The binder covers a patch of the DUF5615 family PIN-like protein from Caldilineaceae, made up of one face of a helix, a nearby strand and the adjoining loops. It starts as a 64-residue minibinder with two helices. All structures and binding outcomes here are computed predictions, not measurements.

Target sequence: MGPRFLLDEHVNPAIQRQLQRRSLDLMVRRVGETGAPPKGTPDPELLAWAETERFVLVSEDRSTLPDCLRARLDGGGHSYGILWIRPGTTVGRLIEELFLIWQVCEEDEFRDRGIYIPL

Starting binder: SRRRLLKPLLKAYRRVGDFIGLELDDEEADEEQIELAKKFYKRLKKKFKELEEEEEEEEEEEEE

Predicted complex (target, then binder):
Amino acid sequence: MGPRFLLDEHVNPAIQRQLQRRSLDLMVRRVGETGAPPKGTPDPELLAWAETERFVLVSEDRSTLPDCLRARLDGGGHSYGILWIRPGTTVGRLIEELFLIWQVCEEDEFRDRGIYIPL
Amino acid sequence: SRRRLLKPLLKAYRRVGDFIGLELDDEEADEEQIELAKKFYKRLKKKFKELEEEEEEEEEEEEE
């Protein structure tokens, strides 16, 4: 089972649409959409929600997420992981990368880690 | 369709291979990041090969 993606509120919304066009089986949500955490949700709450709902968080912002992940792990919590988007990554490149990750990686591939993408 | 995956996989396979080469030459590269990139590269290669073999088998069956 491939990873399920939760896109940070700053990620281009077209990425969700384009991923869904490539496969209806690919689960992707955006922060701020119905059924997902609202825009402005603090990072610790995003990590908690993502763990409960089995999402890998995809984010452009590394300002507070590394510390929040560390705090969660130190407190005995877990994460399906964080994928940090490398600066300068185009929308098209990101879409391809996430699609291929979904195709070939396991759901728990990034457990308890933050990984830069593209890989 | 399986054919819809071949072009993206070929493109990504080349791209990830080039990326690993650059990261291996960088002394500041994160070892965990590189290990995951190598694992990802191997999986892409395997998936690409599987799709090529399936396409060849389908073409042979159609020609018979």

Letter-and-number names refer to target residues unless marked as the binder's. Each variant is built on the parent sequence, the best design up to that point.

## Variant 1

The swaps are L to Q at position 5, F to M at 19, K to P at 39 and R to E at 43. The first two residues have no steady contact, while the latter two form salt bridges with E109. Probably, these swaps leave the binder holding the target far less tightly. No reliable pose emerges. Proline may disrupt the second helix, and glutamate may repel E109.

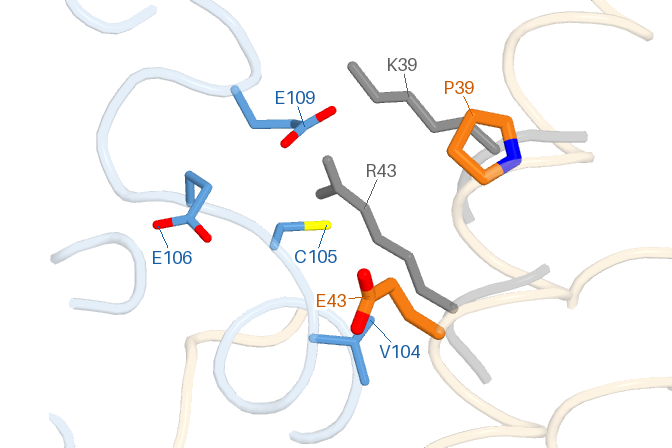
R to E at 43 and K to P at 39, overlaid on the parent's pose near V104 and E109, with old side chains gray, new ones orange and target residues blue. Throughout, dashed lines are the polar contacts of just the one model drawn; the text counts only contacts that most of the models share.

## Variant 2

This variant changes E to Q at position 23, A to E at 29, R to K at 43 and K to A at 45. Position 23 grazes R86, and 43 meets V104 and E109. The binder bearing these swaps is predicted to engage the target more tightly and becomes the parent sequence. Lysine keeps the packing and salt bridge but loses a hydrogen bond to the V104 backbone. The other new residues make no steady contact, leaving the gain unexplained.

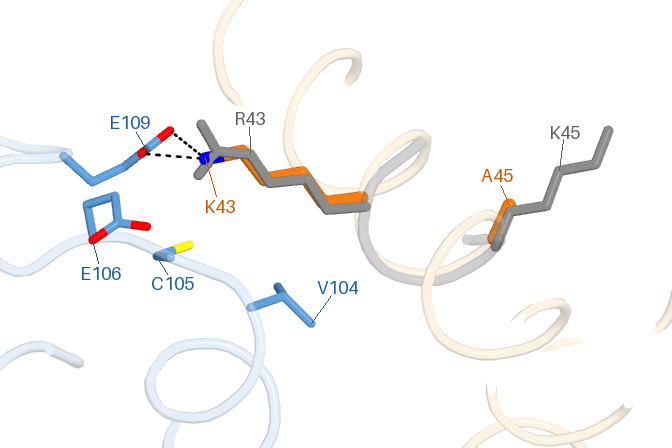
R to K at 43 and K to A at 45, with V104, C105 and E109.

## Variant 3

P to M at position 8 replaces a residue without steady contacts, and L to M at 36 replaces one resting on R113 and I115. Assessed computationally, the binder outperforms the parent sequence, and both swaps stay. The pose shifts: methionine 8 lies against E96, F99 and L100, and methionine 36 additionally reaches F110 and L119. Broader nonpolar contact probably helps, as may removing a helical proline.

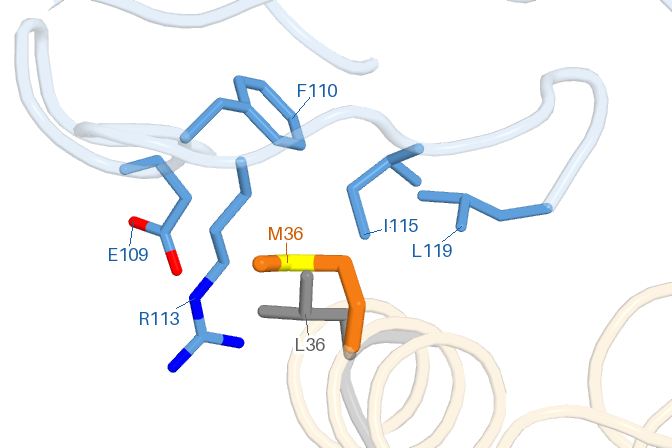
L to M at 36, with F110, R113, I115 and L119.

## Variant 4

Here the swaps are M to R at position 8, which contacts E96, F99 and L100, and F to Q at 19, which contacts R86 and L119. Placed in the parent sequence, they shift predicted binding unfavorably. Arginine retains only F99 and approaches the like-charged R22, while glutamine makes only glancing contacts. Polar side chains seem to cover these spots poorly.

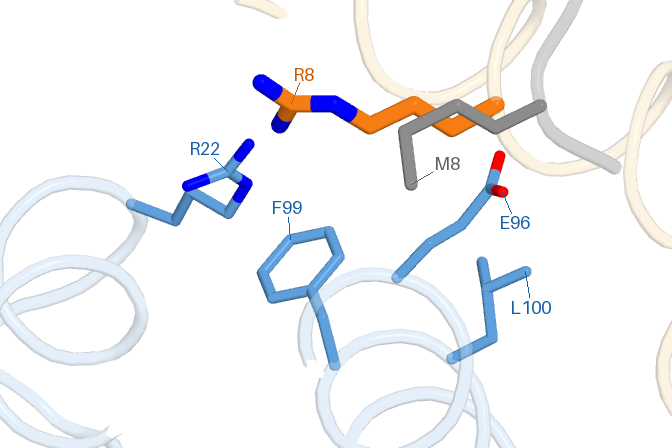
M to R at 8, with R22, E96, F99 and L100.

## Variant 5

The swaps are V to I at position 16, E to D at 32, Q to F at 33 and K to R at 39. Glutamate 32 pairs with R113, glutamine 33 hydrogen-bonds to the Y116 backbone, and the others brush L119 and E109, respectively. With these changes, predicted affinity falls sharply. There is no trustworthy pose, but phenylalanine's side chain cannot make that hydrogen bond, and aspartate may be too short.

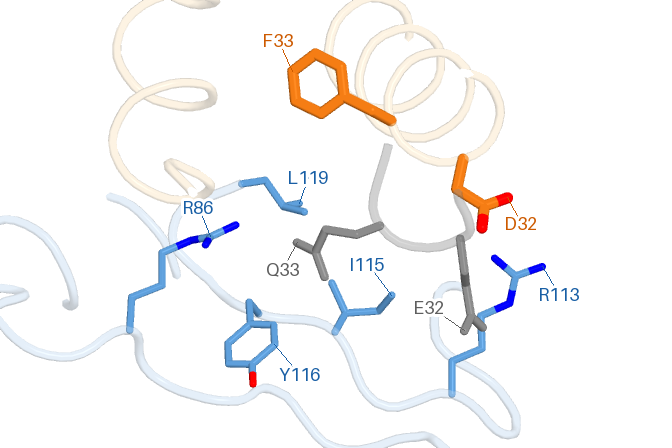
Q to F at 33 and E to D at 32, overlaid on the parent's pose near R113 and Y116.

## Variant 6

K to N at position 7, which has no steady contact, accompanies F to Y at 19, which lies on R86 and L119. The pair probably tightens binding and is carried forward. Tyrosine only skims those residues, and asparagine gains no partner. The binder's E35 now pairs with R113, so the benefit may be indirect.

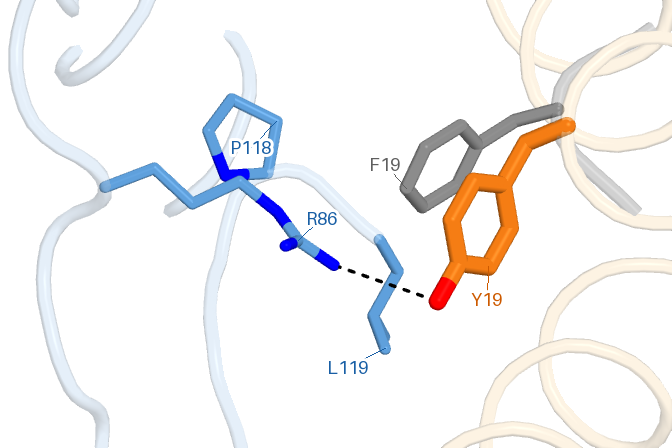
F to Y at 19, with R86, P118 and L119.

## Variant 7

V to A at position 16 alters a light contact with L119, and Q to N at 33 alters the partner of Y116. This binder is predicted to engage the target far less tightly than the parent sequence. Alanine loses its contact, but asparagine keeps the hydrogen bond and adds I115. The contacts do not readily explain so large a drop.

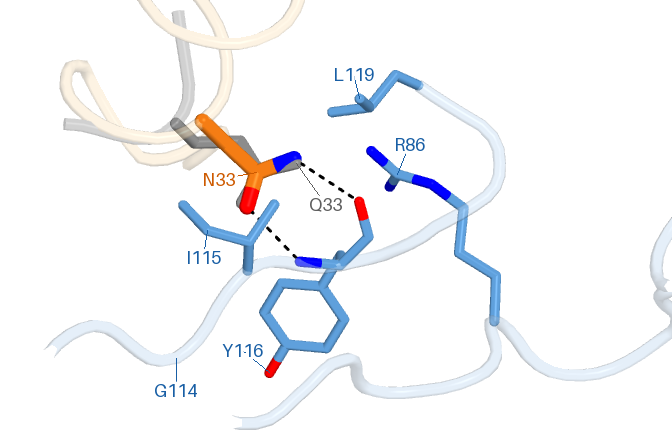
Q to N at 33, with I115 and Y116.

## Variant 8

The swaps are E to K at position 29, which by now forms a salt bridge with R86, and Q to K at 33, beside Y116. In the prediction, the binder badly underperforms the parent sequence. No dependable pose is found. Added positive charge near R86 plausibly replaces attraction with repulsion.

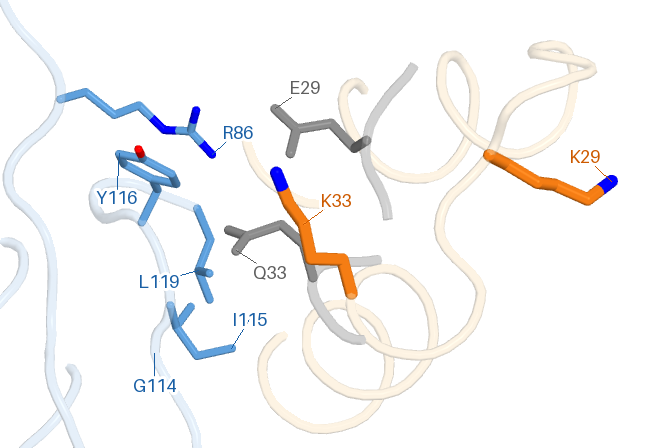
Q to K at 33 and E to K at 29, overlaid on the parent's pose near R86 and Y116.

## Variant 9

This variant changes M to F at position 8, L to V at 9, E to R at 29 and E to Q at 32. The first two both touch L100, and the glutamates pair with R86 and R113. Together, the swaps shift modelled binding very unfavorably. Phenylalanine keeps methionine's contacts, but valine hardly reaches L100 and both salt bridges vanish. Those losses are the likelier cause.

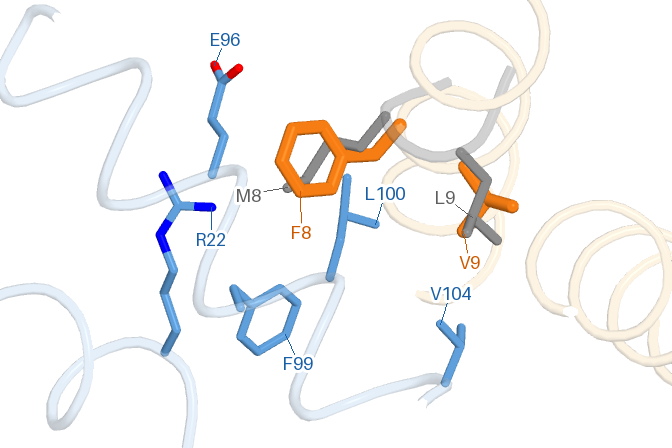
M to F at 8 and L to V at 9, with E96, F99 and L100.

## Variant 10

The swaps are R to K at position 4, R to K at 15 and E to S at 29. Position 4 has no steady partner, 15 rests on R93 and pairs with E97, and 29 pairs with R86. Once they are made, computed affinity drops steeply. None of the new residues holds a contact, suggesting that the lost salt bridges matter and that charge alone is insufficient at 15.

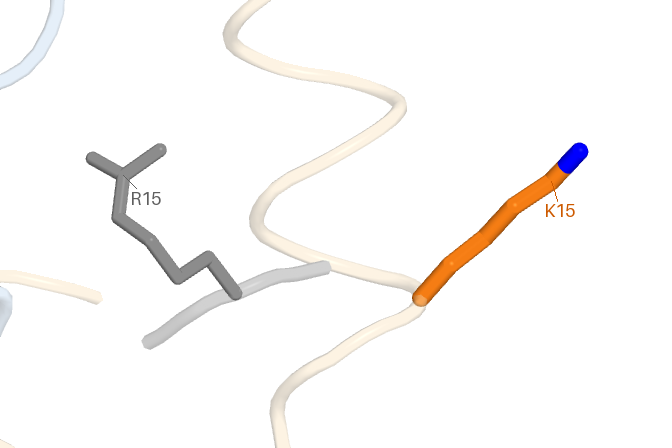
R to K at 15, with the parent overlaid on the new pose and no target residue near enough to draw.

## Variant 11

K to R at position 39, which grazes E109, comes with E to K at 52 and E to A at 60, both without steady contacts. These swaps probably strengthen binding, and they are kept. Arginine forms a salt bridge with E109 despite the nearby R113. Its reach may help, though the binder's reduced negative charge could also contribute.

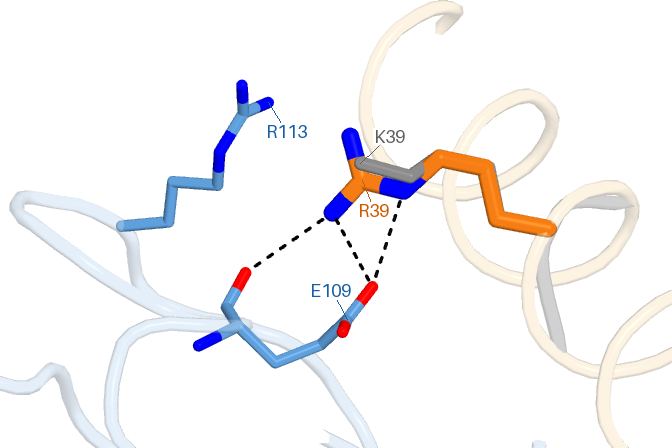
K to R at 39, with E109 and R113.

## Variant 12

The swaps are R to D at position 15, against R93, and M to K at 36, against E109, F110, I115 and L119. The binder bearing them is expected to hold the target much less tightly. Aspartate scarcely reaches R93. Lysine gains a salt bridge with E109 but leaves F110 and L119, apparently a poor trade.

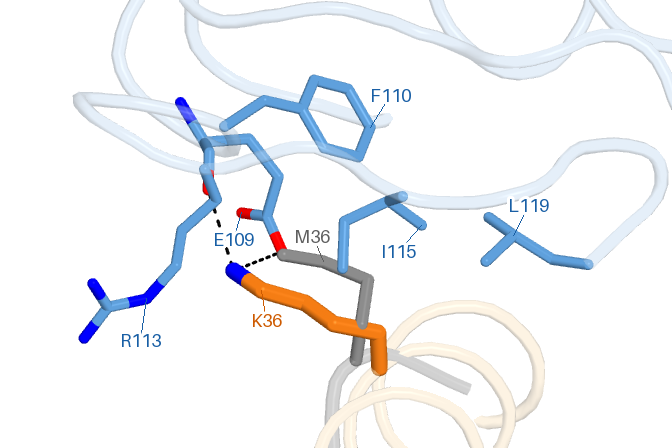
M to K at 36, with E109, F110, I115 and L119.

## Variant 13

The same residues, with the same contacts, now change from R to N at position 15 and M to E at 36. Assessed in the model, the binder falls far short of the parent sequence. Asparagine only brushes R93. Glutamate keeps methionine's neighbors and pairs with R113, but sits near the like-charged E109. Either charge may be costly in this largely nonpolar site.

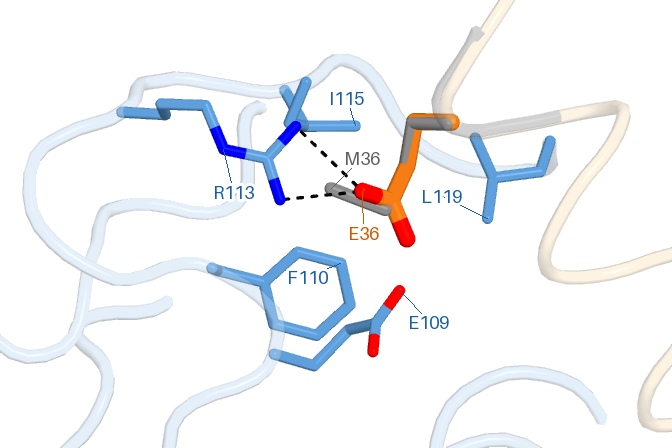
M to E at 36, with E109, F110, R113 and I115.

## Variant 14

E to P at position 27 and E to T at 28 change loop residues with no steady target contact. In the parent sequence, they shift predicted binding favorably and are retained. Neither new residue gains a contact. A stiffer or less acidic loop is a possible explanation.

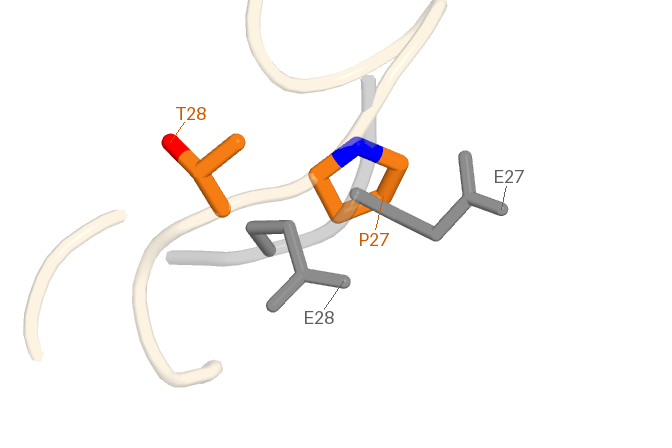
E to P at 27 and E to T at 28, with no target residue near enough to draw.

## Variant 15

The swaps are E to I at position 29 and E to Q at 32, where the glutamates pair with R86 and R113. With this modification, predicted affinity falls. Isoleucine finds no partner, and glutamine only skims R113 and I115. Neutral side chains seem unable to replace the salt bridges.

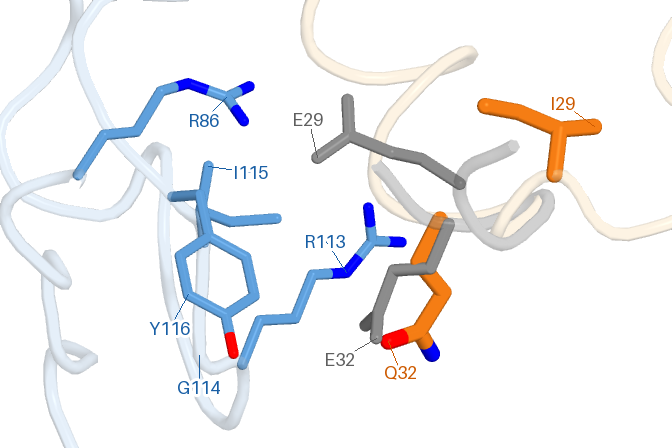
E to Q at 32 and E to I at 29, with R86, R113 and I115.

## Variant 16

This variant changes R to A at position 15, K to R at 43 and L to K at 44. Position 15 is near R93, both others touch V104, and 43 also meets C105 and E109. The swaps probably weaken binding greatly. Alanine makes no contact, while 43 and 44 keep their partners. Losing arginine 15 or putting charge against V104 may be responsible.

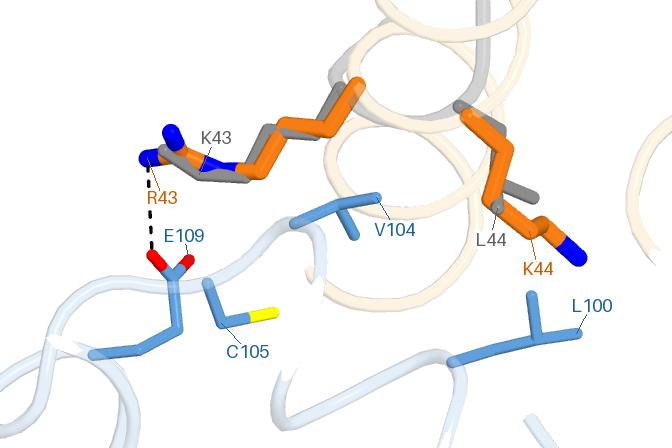
K to R at 43 and L to K at 44, with V104, C105 and E109.

## Variant 17

The swaps are L to K at position 9, which rests on L100, and Q to M at 33, which hydrogen-bonds to Y116. This binder is predicted to engage the target far less tightly. No credible pose results. Charge against L100 and the loss of a hydrogen-bonding side chain are both plausible causes.

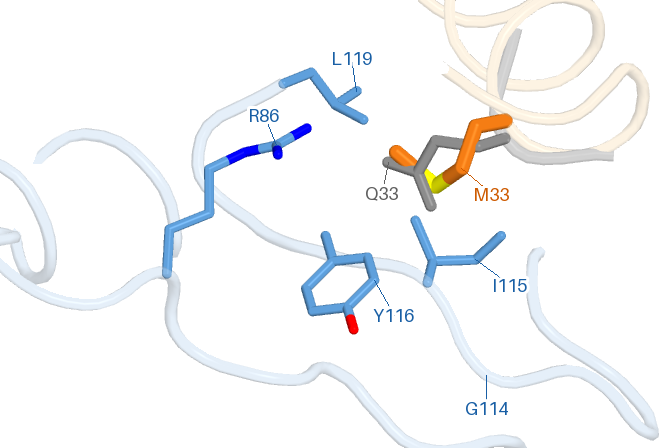
Q to M at 33, overlaid on the parent's pose near I115 and Y116.

## What the target favors

Variant 14 is the best design overall, with a confidently modelled interface and far better predicted binding than the start.

Final binder: SRRRLLNMLLKAYRRVGDYIGLQLDDPTEDEEQIEMAKRFYKKLAKKFKELKEEEEEEEAEEEE

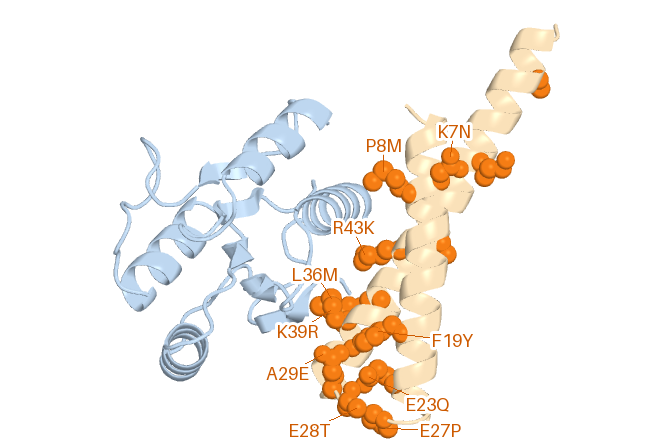
The final complex, with the target pale blue, the binder pale orange and side chains changed from the start as orange spheres.

The predictions favor a nonpolar center. The binder's M8 and L9 cover L100, its M36 covers F110, I115 and L119, and its F40 and L44 meet V104, with F40 also reaching L100, I101, C105 and L119.

Around that center, they favor glutamates at binder positions 29, 32 and 35 facing R86 and R113, and arginine 39 and lysine 43 facing E109. Glutamine 33 bonds to the Y116 backbone. Every variant replacing it or arginine 15 fares far worse, although the final contacts do not explain the arginine's value.

The predictions disfavor charge at binder positions 8, 9, 36 and 44, loss of the acids at 29 and 32, and probably proline within the second helix. Since every variant combines swaps, each preference remains an inference.